Interviewer: We begin with a small binder of 88 residues and its target, a cytochrome c5 family protein from Betaproteobacteria, a family of heme-carrying electron-transfer proteins. How does the starting design sit?

Target sequence: MSTFRSLGFFTLSLVFAQSAYAQSSLLQARSSGEQVYKTVCIACHETGVANAPKYGDRAAWAPLIAEGQNVLTAHAWVGVRGMPARGGNAELSLADFSRGVAYMAQAAGGNWKDPDAKLLRDIANEADKRLTGSIKEQQSMQRELRKIVKAAK
Starting binder: MSFRERPLARLSPKERKYAGYFASIERYIQLGNFPEALRLARFLREAFRALRDSKLPPELRAIAARLYEFAEKGYDEVRELERRARRQ

A model of the two together, with the target as the first chain:
């Protein structure tokens, strides 16, 4: 078997496969919100497991949509209420995740589009802000415990 | 007895689209955060059972049934790993 750098008979297949893979990867650099829903979000949002707001349920989605696209998406990304961080799927990029959220909001009467680069930046900044706040709260709780341990000596 | 080695090796290409869920469980195990690994494993078990029993097309329900089996076995494995860690 020739190496990956050989141009023999087998490496022609590798070079062709690499070119096809690169073109396929470029053509699928992103997933549509519908594709993300149907492969990831559907697990909970189709049936409403764990109080997940159901796909197409305008009443359940109305207050969520009212929070705003960057805020709701950031909350869902870091984990909120019963929803795990990243929707429980570590392979979703923020961009793909955000398109899934927009798709579900659209199905429930929201006027949300796929996020552009500016909105993705706003989502990331909001998520970072929430994580920072969570870290500060945990540090405060840790300081309180340390005082109790010290006083008990 | 890696959680990844057992379930992912048997997943079809269509089922591998859901592999990110199990990768998240593996991360919690690697961090020693067994409570979150168990919570996520239980959550996924319930979600895939509900999807299996839903009105979706048969192909999707069959995928959900297999993912339910993965999540059920994964929950049991995480519990065993937690028990071993607590004996230390």
């Amino acid at each position: 078997m020739s190496t990956f750098r050989s141009l023999g008979f087998f490496t022609l297949s590798l070079v062709f496969a690499q070119s096809a893979y690169a073109q396929s990867s470029l053509l699928q650099a992103r997933s549509s919100g519908e594709q993300v829903y149907k492969t990831v979000c559907i697990a909970c949002h189709e049936t409403g497991v764990a109080n997940a707001p159901k796909y197409g349920d305008r009443a359940a989605w109305a207050p969520l949509i009212a929070e705003g696209q960057n805020v709701l998406t950031a909350h869902a990304w870091v984990g909120v209420r019963g929803m795990p961080a990243r929707g429980g799927n570590a392979e979703l990029s923020l961009a793909d995740f955000s398109r899934g959220v927009a798709y579900m909001a659209q199905a429930a009467g929201g006027n949300w589009k796929d996020p552009d680069a500016k909105l993705l930046r706003d989502i990331a900044n909001e998520a970072d802000k929430r994580l920072t706040g969570s870290i500060k709260e945990q540090q405060s709780m840790q300081r309180e415990l340390r005082k109790i341990v010290k006083a008990a000596k | 007895m890696s959680f990844r080695e057992r379930p992912l090796a048997r997943l079809s290409p269509k089922e591998r689209k859901y592999a990110g869920y199990f990768a998240s469980i593996e991360r919690y195990i690697q961090l020693g955060n067994f409570p979150e690994a168990l919570r996520l494993a239980r959550f996924l078990r319930e979600a895939f059972r509900a999807l299996r029993d839903s009105k979706l097309p048969p192909e999707l329900r069959a995928i959900a049934a297999r993912l339910y089996e993965f999540a059920e076995k994964g929950y049991d494995e995480v519990r065993e790993l937690e028990r071993r860690a607590r004996r230390q």

Designer: It has no settled seat. The binder is built from helices, but the modelling finds no placement on the target that can be trusted, so no contact can be named yet. Everything here is computed, not measured: models generate the interfaces, and scoring them gives the predicted effects on binding.

Interviewer: If serine 24 to tyrosine and leucine 51 to tyrosine were the only differences from the best design so far, would binding remain the same?

Designer: No, it is predicted to decrease, so the starting design stays. Serine 24 is on helix 2 and leucine 51 on helix 3, and both become large aromatics. Neither version has a trustworthy pose, so the contacts cannot say why.

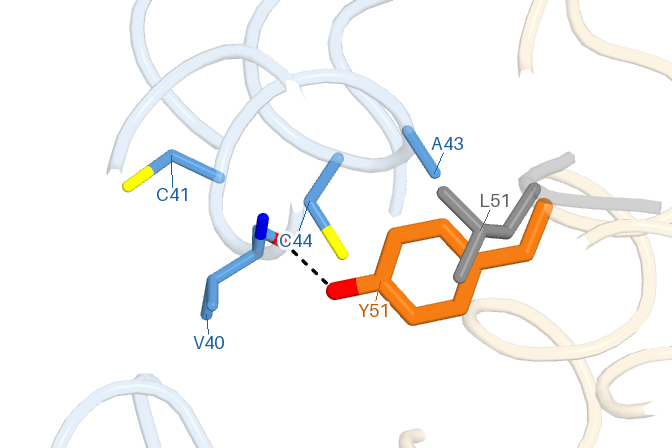
Binder leucine 51 to tyrosine, old side chain gray and new one orange, with target residues Val40, Cys41, Ala43 and Cys44 in blue. Dashes in these pictures mark polar contacts in a single prediction; a bond that most other predictions lack is treated as absent in the text.

Interviewer: Should tyrosine 21 to leucine, together with phenylalanine 43 to isoleucine, be considered a gain-of-binding variant?

Designer: No, it is predicted to lose binding, and it is not carried forward. These replacements, on helices 2 and 3, swap aromatic rings for smaller greasy side chains. The lost aromaticity may matter, but without a reliable pose that is only a guess.

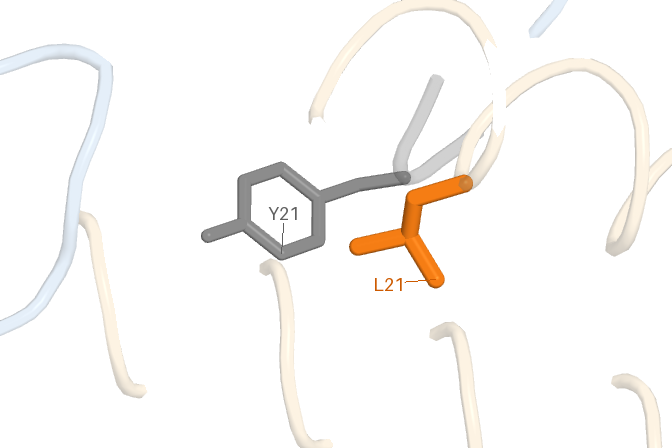
Binder tyrosine 21 to leucine, with no target residue close enough to be drawn.

Interviewer: Might the variant with glycine 20 to alanine and phenylalanine 43 to tyrosine be expected to bind the target more poorly?

Designer: Yes, poorer binding is expected, and the starting design stays. Alanine adds a methyl group on helix 2, while tyrosine keeps the ring at 43 but adds a polar hydroxyl. The interface remains unresolved, so neither change can be blamed.

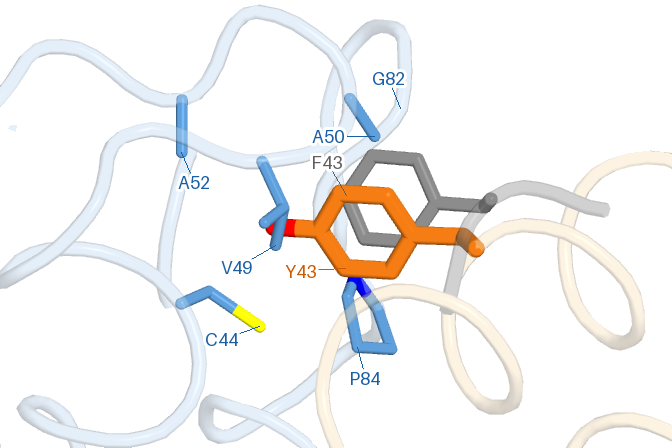
Binder phenylalanine 43 to tyrosine, with target residues Cys44, Val49, Ala50, Ala52, Gly82 and Pro84.

Interviewer: If glycine 20 to asparagine and glutamate 46 to methionine were the only differences, would binding remain the same?

Designer: No, the prediction is a decrease, and the step is dropped. Helix 2 gains a polar side chain, and helix 3 trades a negative charge for a greasy one. No dependable contacts exist before or after to explain the loss.

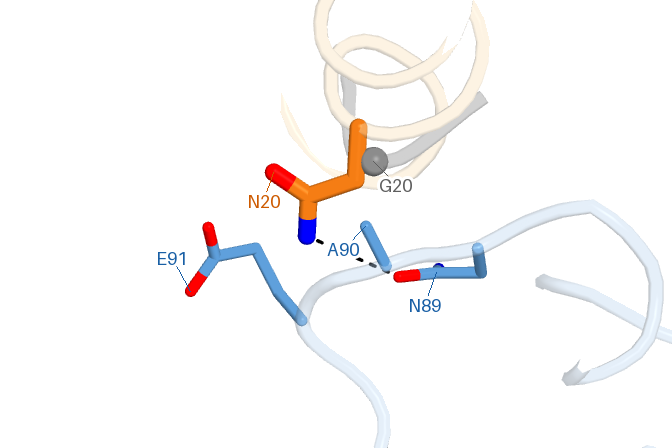
Binder glycine 20 to asparagine, with target residues Asn89, Ala90 and Glu91.

Interviewer: Should leucine 40 to isoleucine with leucine 51 to alanine be considered a gain-of-binding variant?

Designer: No, a loss is predicted, and the starting design is kept. Both positions are on helix 3. Isoleucine is as greasy as leucine but differently shaped; alanine is much smaller. Lost greasy surface at 51 could contribute, though no firm pose confirms it.

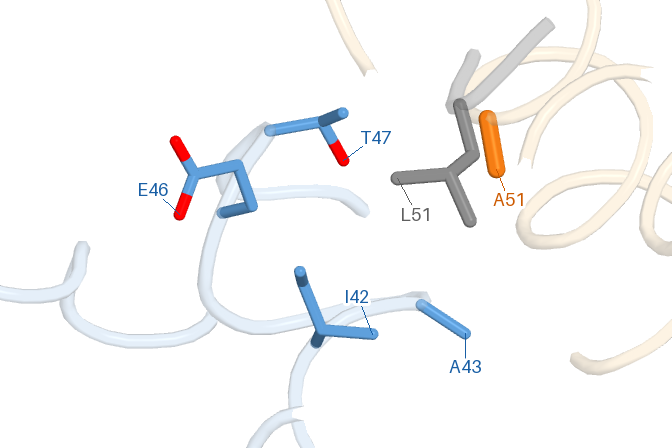
Binder leucine 51 to alanine, with target residues Ile42, Ala43, Glu46 and Thr47.

Interviewer: Might tyrosine 18 to leucine, tyrosine 21 to tryptophan and phenylalanine 43 to leucine, taken together, be expected to bind more poorly?

Designer: Yes, poorer binding is expected, so this trio is not kept. Two aromatics become leucine and one becomes a larger aromatic. The placement is still uncertain, and the effects cannot be separated.

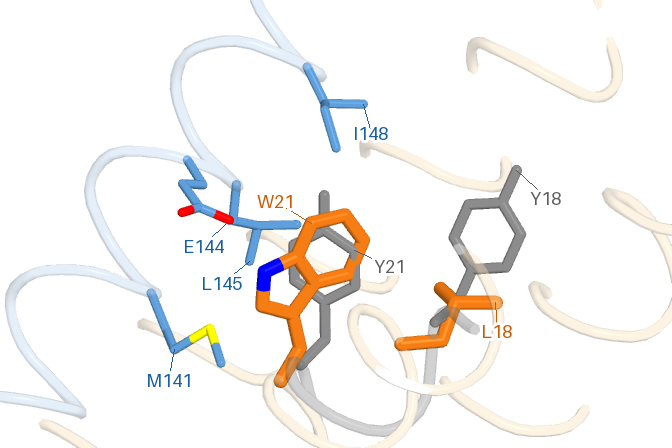
Binder tyrosine 18 to leucine and tyrosine 21 to tryptophan, with target residues Met141, Glu144, Leu145 and Ile148.

Interviewer: If leucine 44 to phenylalanine and proline 57 to aspartate were the only differences, would binding remain the same?

Designer: No, it is predicted to increase, and this becomes the best design so far. Phenylalanine 44, on helix 3, now rests against the target's Gly88. Aspartate 57, in a loop, has no steady contact with the target. The larger aromatic surface at 44 may help, but the two replacements arrive together.

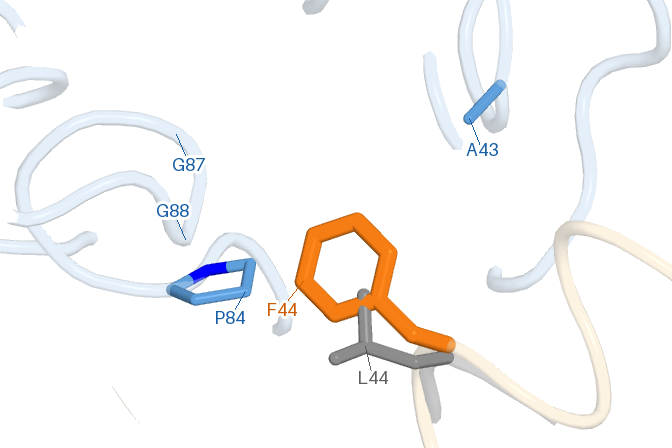
Binder leucine 44 to phenylalanine, with target residues Ala43, Pro84, Gly87 and Gly88.

Interviewer: Should lysine 17 to serine with serine 24 to alanine be considered a gain-of-binding variant?

Designer: No, it is predicted to lose binding, and the previous best stays. Lysine 17 only grazes the target's Thr39, but the side chain of serine 24 hydrogen-bonds to the backbone of Gly88 and Ala90. Alanine cannot make such bonds, which probably contributes. The variant has no reliable pose.

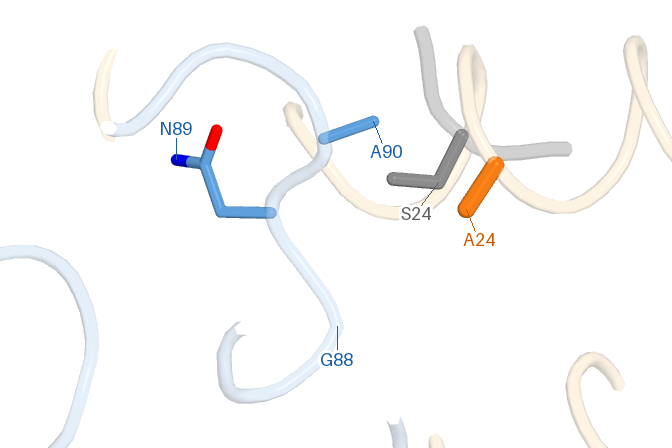
Binder serine 24 to alanine, with target residues Gly88, Asn89 and Ala90.

Interviewer: Might tyrosine 18 to histidine plus arginine 27 to valine be expected to bind more poorly?

Designer: Yes, much poorer binding is expected, and the pair is not carried forward. Tyrosine 18 hydrogen-bonds through its side chain to the backbone of the target's Lys38 and lies against Thr39. Arginine 27 sits near Arg86, a like charge. Afterwards the pose is no longer credible. Losing tyrosine's contacts may matter, but the pair cannot be split.

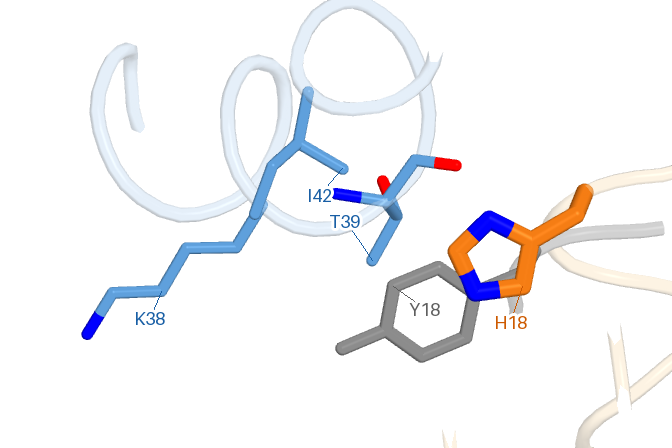
Binder tyrosine 18 to histidine, with target residues Lys38, Thr39 and Ile42.

Interviewer: If tyrosine 21 to tryptophan and leucine 56 to alanine were the only differences, would binding remain the same?

Designer: No, an increase is predicted, and this is the new best. Residue 21 grazes the target's Gly88 before and after. Leucine 56, in a loop, gives up its contact with Glu46, while the binder's leucine 51 takes up Glu46 and leucine 60 reaches Ile42. Those new greasy contacts may compensate, but neither replacement can be credited alone.

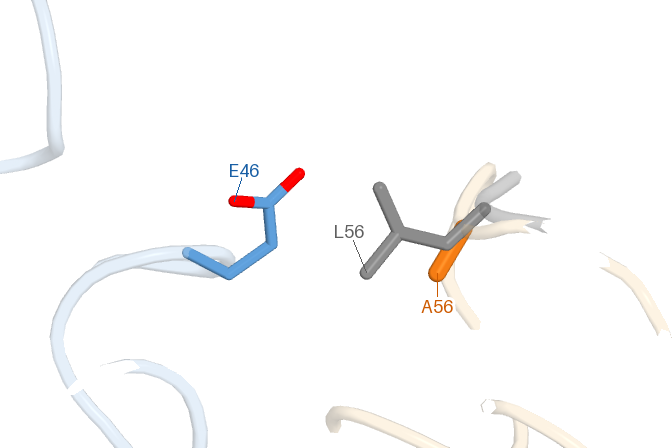
Binder leucine 56 to alanine, with target residue Glu46.

Interviewer: Should phenylalanine 43 to glutamine, alanine 47 to histidine and alanine 50 to serine be considered a gain-of-binding variant?

Designer: No, a large loss is predicted, and the best design so far stands. On helix 3, phenylalanine 43 covers the target's Cys44, Ala50 and Pro84; alanine 47 meets Ala43; alanine 50 meets Thr47 and Val49. With three polar replacements, no trustworthy pose remains. Polar groups probably suit this mostly greasy patch poorly.

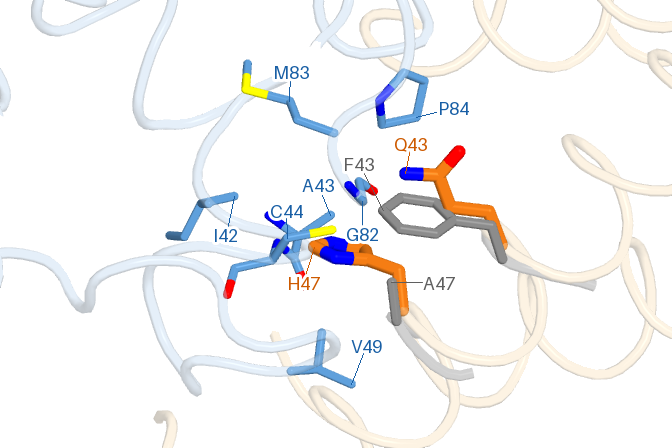
Binder phenylalanine 43 to glutamine and alanine 47 to histidine, with target residues Ile42, Ala43, Cys44, Val49, Gly82, Met83 and Pro84.

Interviewer: Might arginine 27 to glutamate, alanine 50 to leucine and alanine 56 to leucine be expected to bind more poorly?

Designer: No; it is predicted to bind better, and it becomes the best design so far. Glutamate 27 forms a salt bridge with the target's Arg86, where arginine faced a like charge. Leucine 50 keeps Thr47 and Val49, and leucine 56 regains Glu46, though leucines 51 and 60 lose their contacts and phenylalanine 43 loses Ala50. The charge match is a likely contributor, not an isolated one.

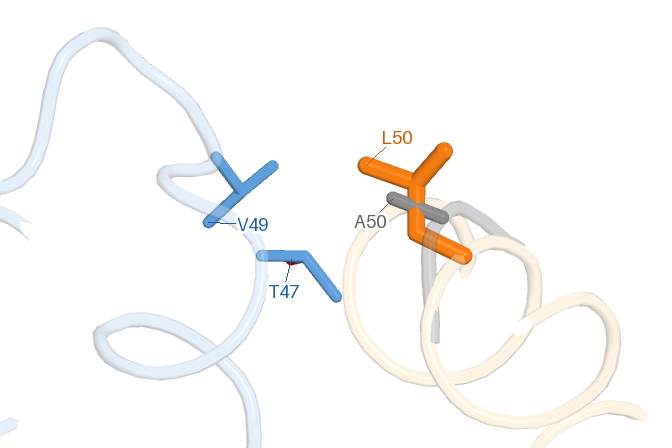
Binder alanine 50 to leucine, with target residues Thr47 and Val49.

Interviewer: If phenylalanine 43 to leucine and leucine 50 to alanine were the only differences, would binding remain the same?

Designer: No, it is predicted to increase, and the pair is kept. Leucine 43 still covers the target's Cys44 and Pro84. Alanine 50 keeps Thr47 but gives up Val49, while leucine 51 regains Glu46. The smaller side chains may fit more easily, but the contacts alone do not settle it.

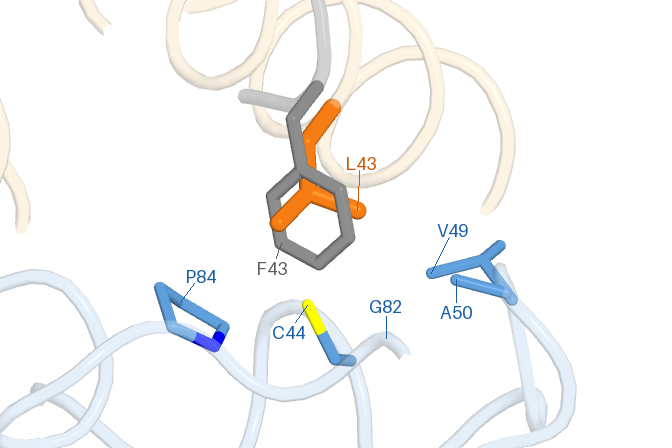
Binder phenylalanine 43 to leucine, with target residues Cys44, Val49, Ala50, Gly82 and Pro84.

Interviewer: Should tyrosine 18 to leucine with glutamate 27 to arginine be considered a gain-of-binding variant?

Designer: No, a large loss is predicted, and the pair is rejected. Leucine 18 still touches the target's Thr39, but arginine 27 replaces the salt bridge to Arg86 with a like charge, and serine 24 no longer packs against Gly88. Charge repulsion is a plausible reason, though the replacements come together.

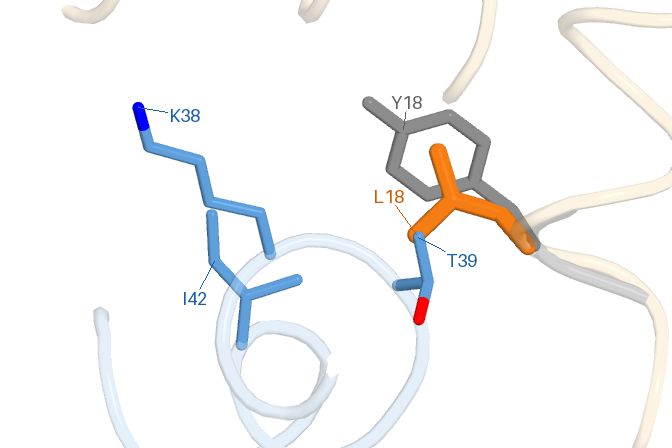
Binder tyrosine 18 to leucine, with target residues Lys38, Thr39 and Ile42.

Interviewer: Might that same pair, with proline 7 to methionine added, be expected to bind more poorly?

Designer: No; predicted binding is about the same as the best design so far, which stays in place. Leucine 18 meets the target's Leu26 and Thr39. Arginine 27 has no steady contact, so the salt bridge is gone but so is the clash with Arg86; lysine 17 also loses Thr39. Methionine 7, on helix 1, is the only difference from the previous variant, yet it has no steady contact itself, so its apparent benefit is unexplained.

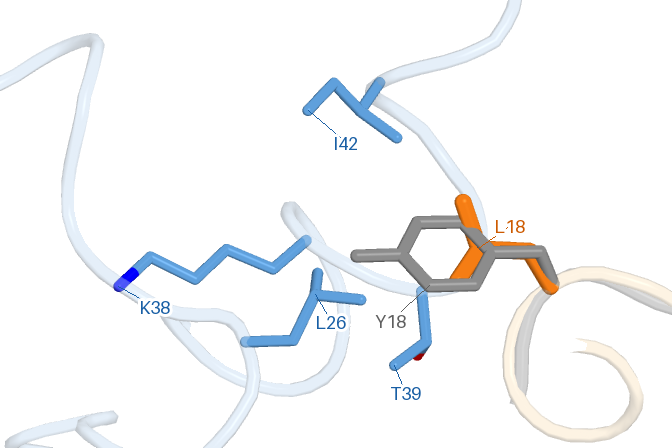
Binder tyrosine 18 to leucine, with target residues Leu26, Lys38, Thr39 and Ile42.

Interviewer: Which design comes out best overall?

Designer: The one with leucine 43 and alanine 50. It is predicted to be far better than the start, with a confident modelled interface, and differs from it by tryptophan 21, glutamate 27, leucine 43, phenylalanine 44 and aspartate 57.

Best design: MSFRERPLARLSPKERKYAGWFASIEEYIQLGNFPEALRLARLFREAFRALRDSKLDPELRAIAARLYEFAEKGYDEVRELERRARRQ

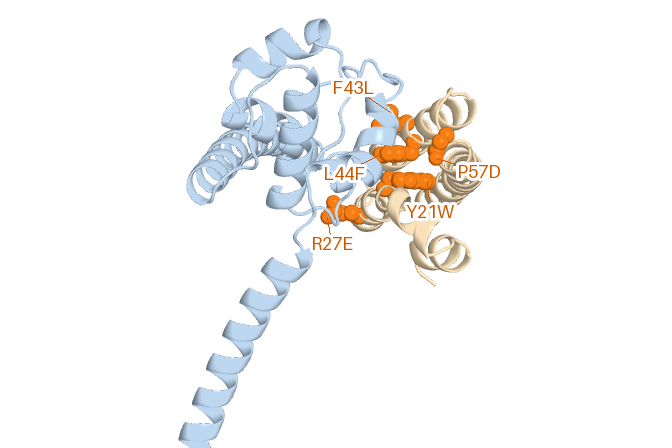
The whole final complex, target pale blue and binder pale orange, with the side chains that differ from the start as orange spheres.

Interviewer: What does this target want from a binder?

Designer: The predictions favor a greasy face on helix 3. Leucine 40 and leucine 43 meet the target's Pro84, with 43 also on Cys44; phenylalanine 44 covers Ala43 and Gly88; leucine 51 reaches Ile42 and Glu46. Small alanines suit 47 and 50, though leucine at 50 also appears in an improved design. Polar replacements at 43, 47 and 50 together are best avoided.

On helix 2, serine 24 is worth keeping for its hydrogen bonds to the target's backbone; tyrosine and alanine there both come with losses, though never alone. Position 18 needs a side chain that covers Thr39: tyrosine does, and leucine can. An acid at 27 suits Arg86, while arginine beside it risks repulsion. Arginine 4, on helix 1, similarly pairs with Glu91. Position 56 is more forgiving, since both leucine and alanine appear in improved designs. Most replacements are tested in company, so these are leanings, not rules.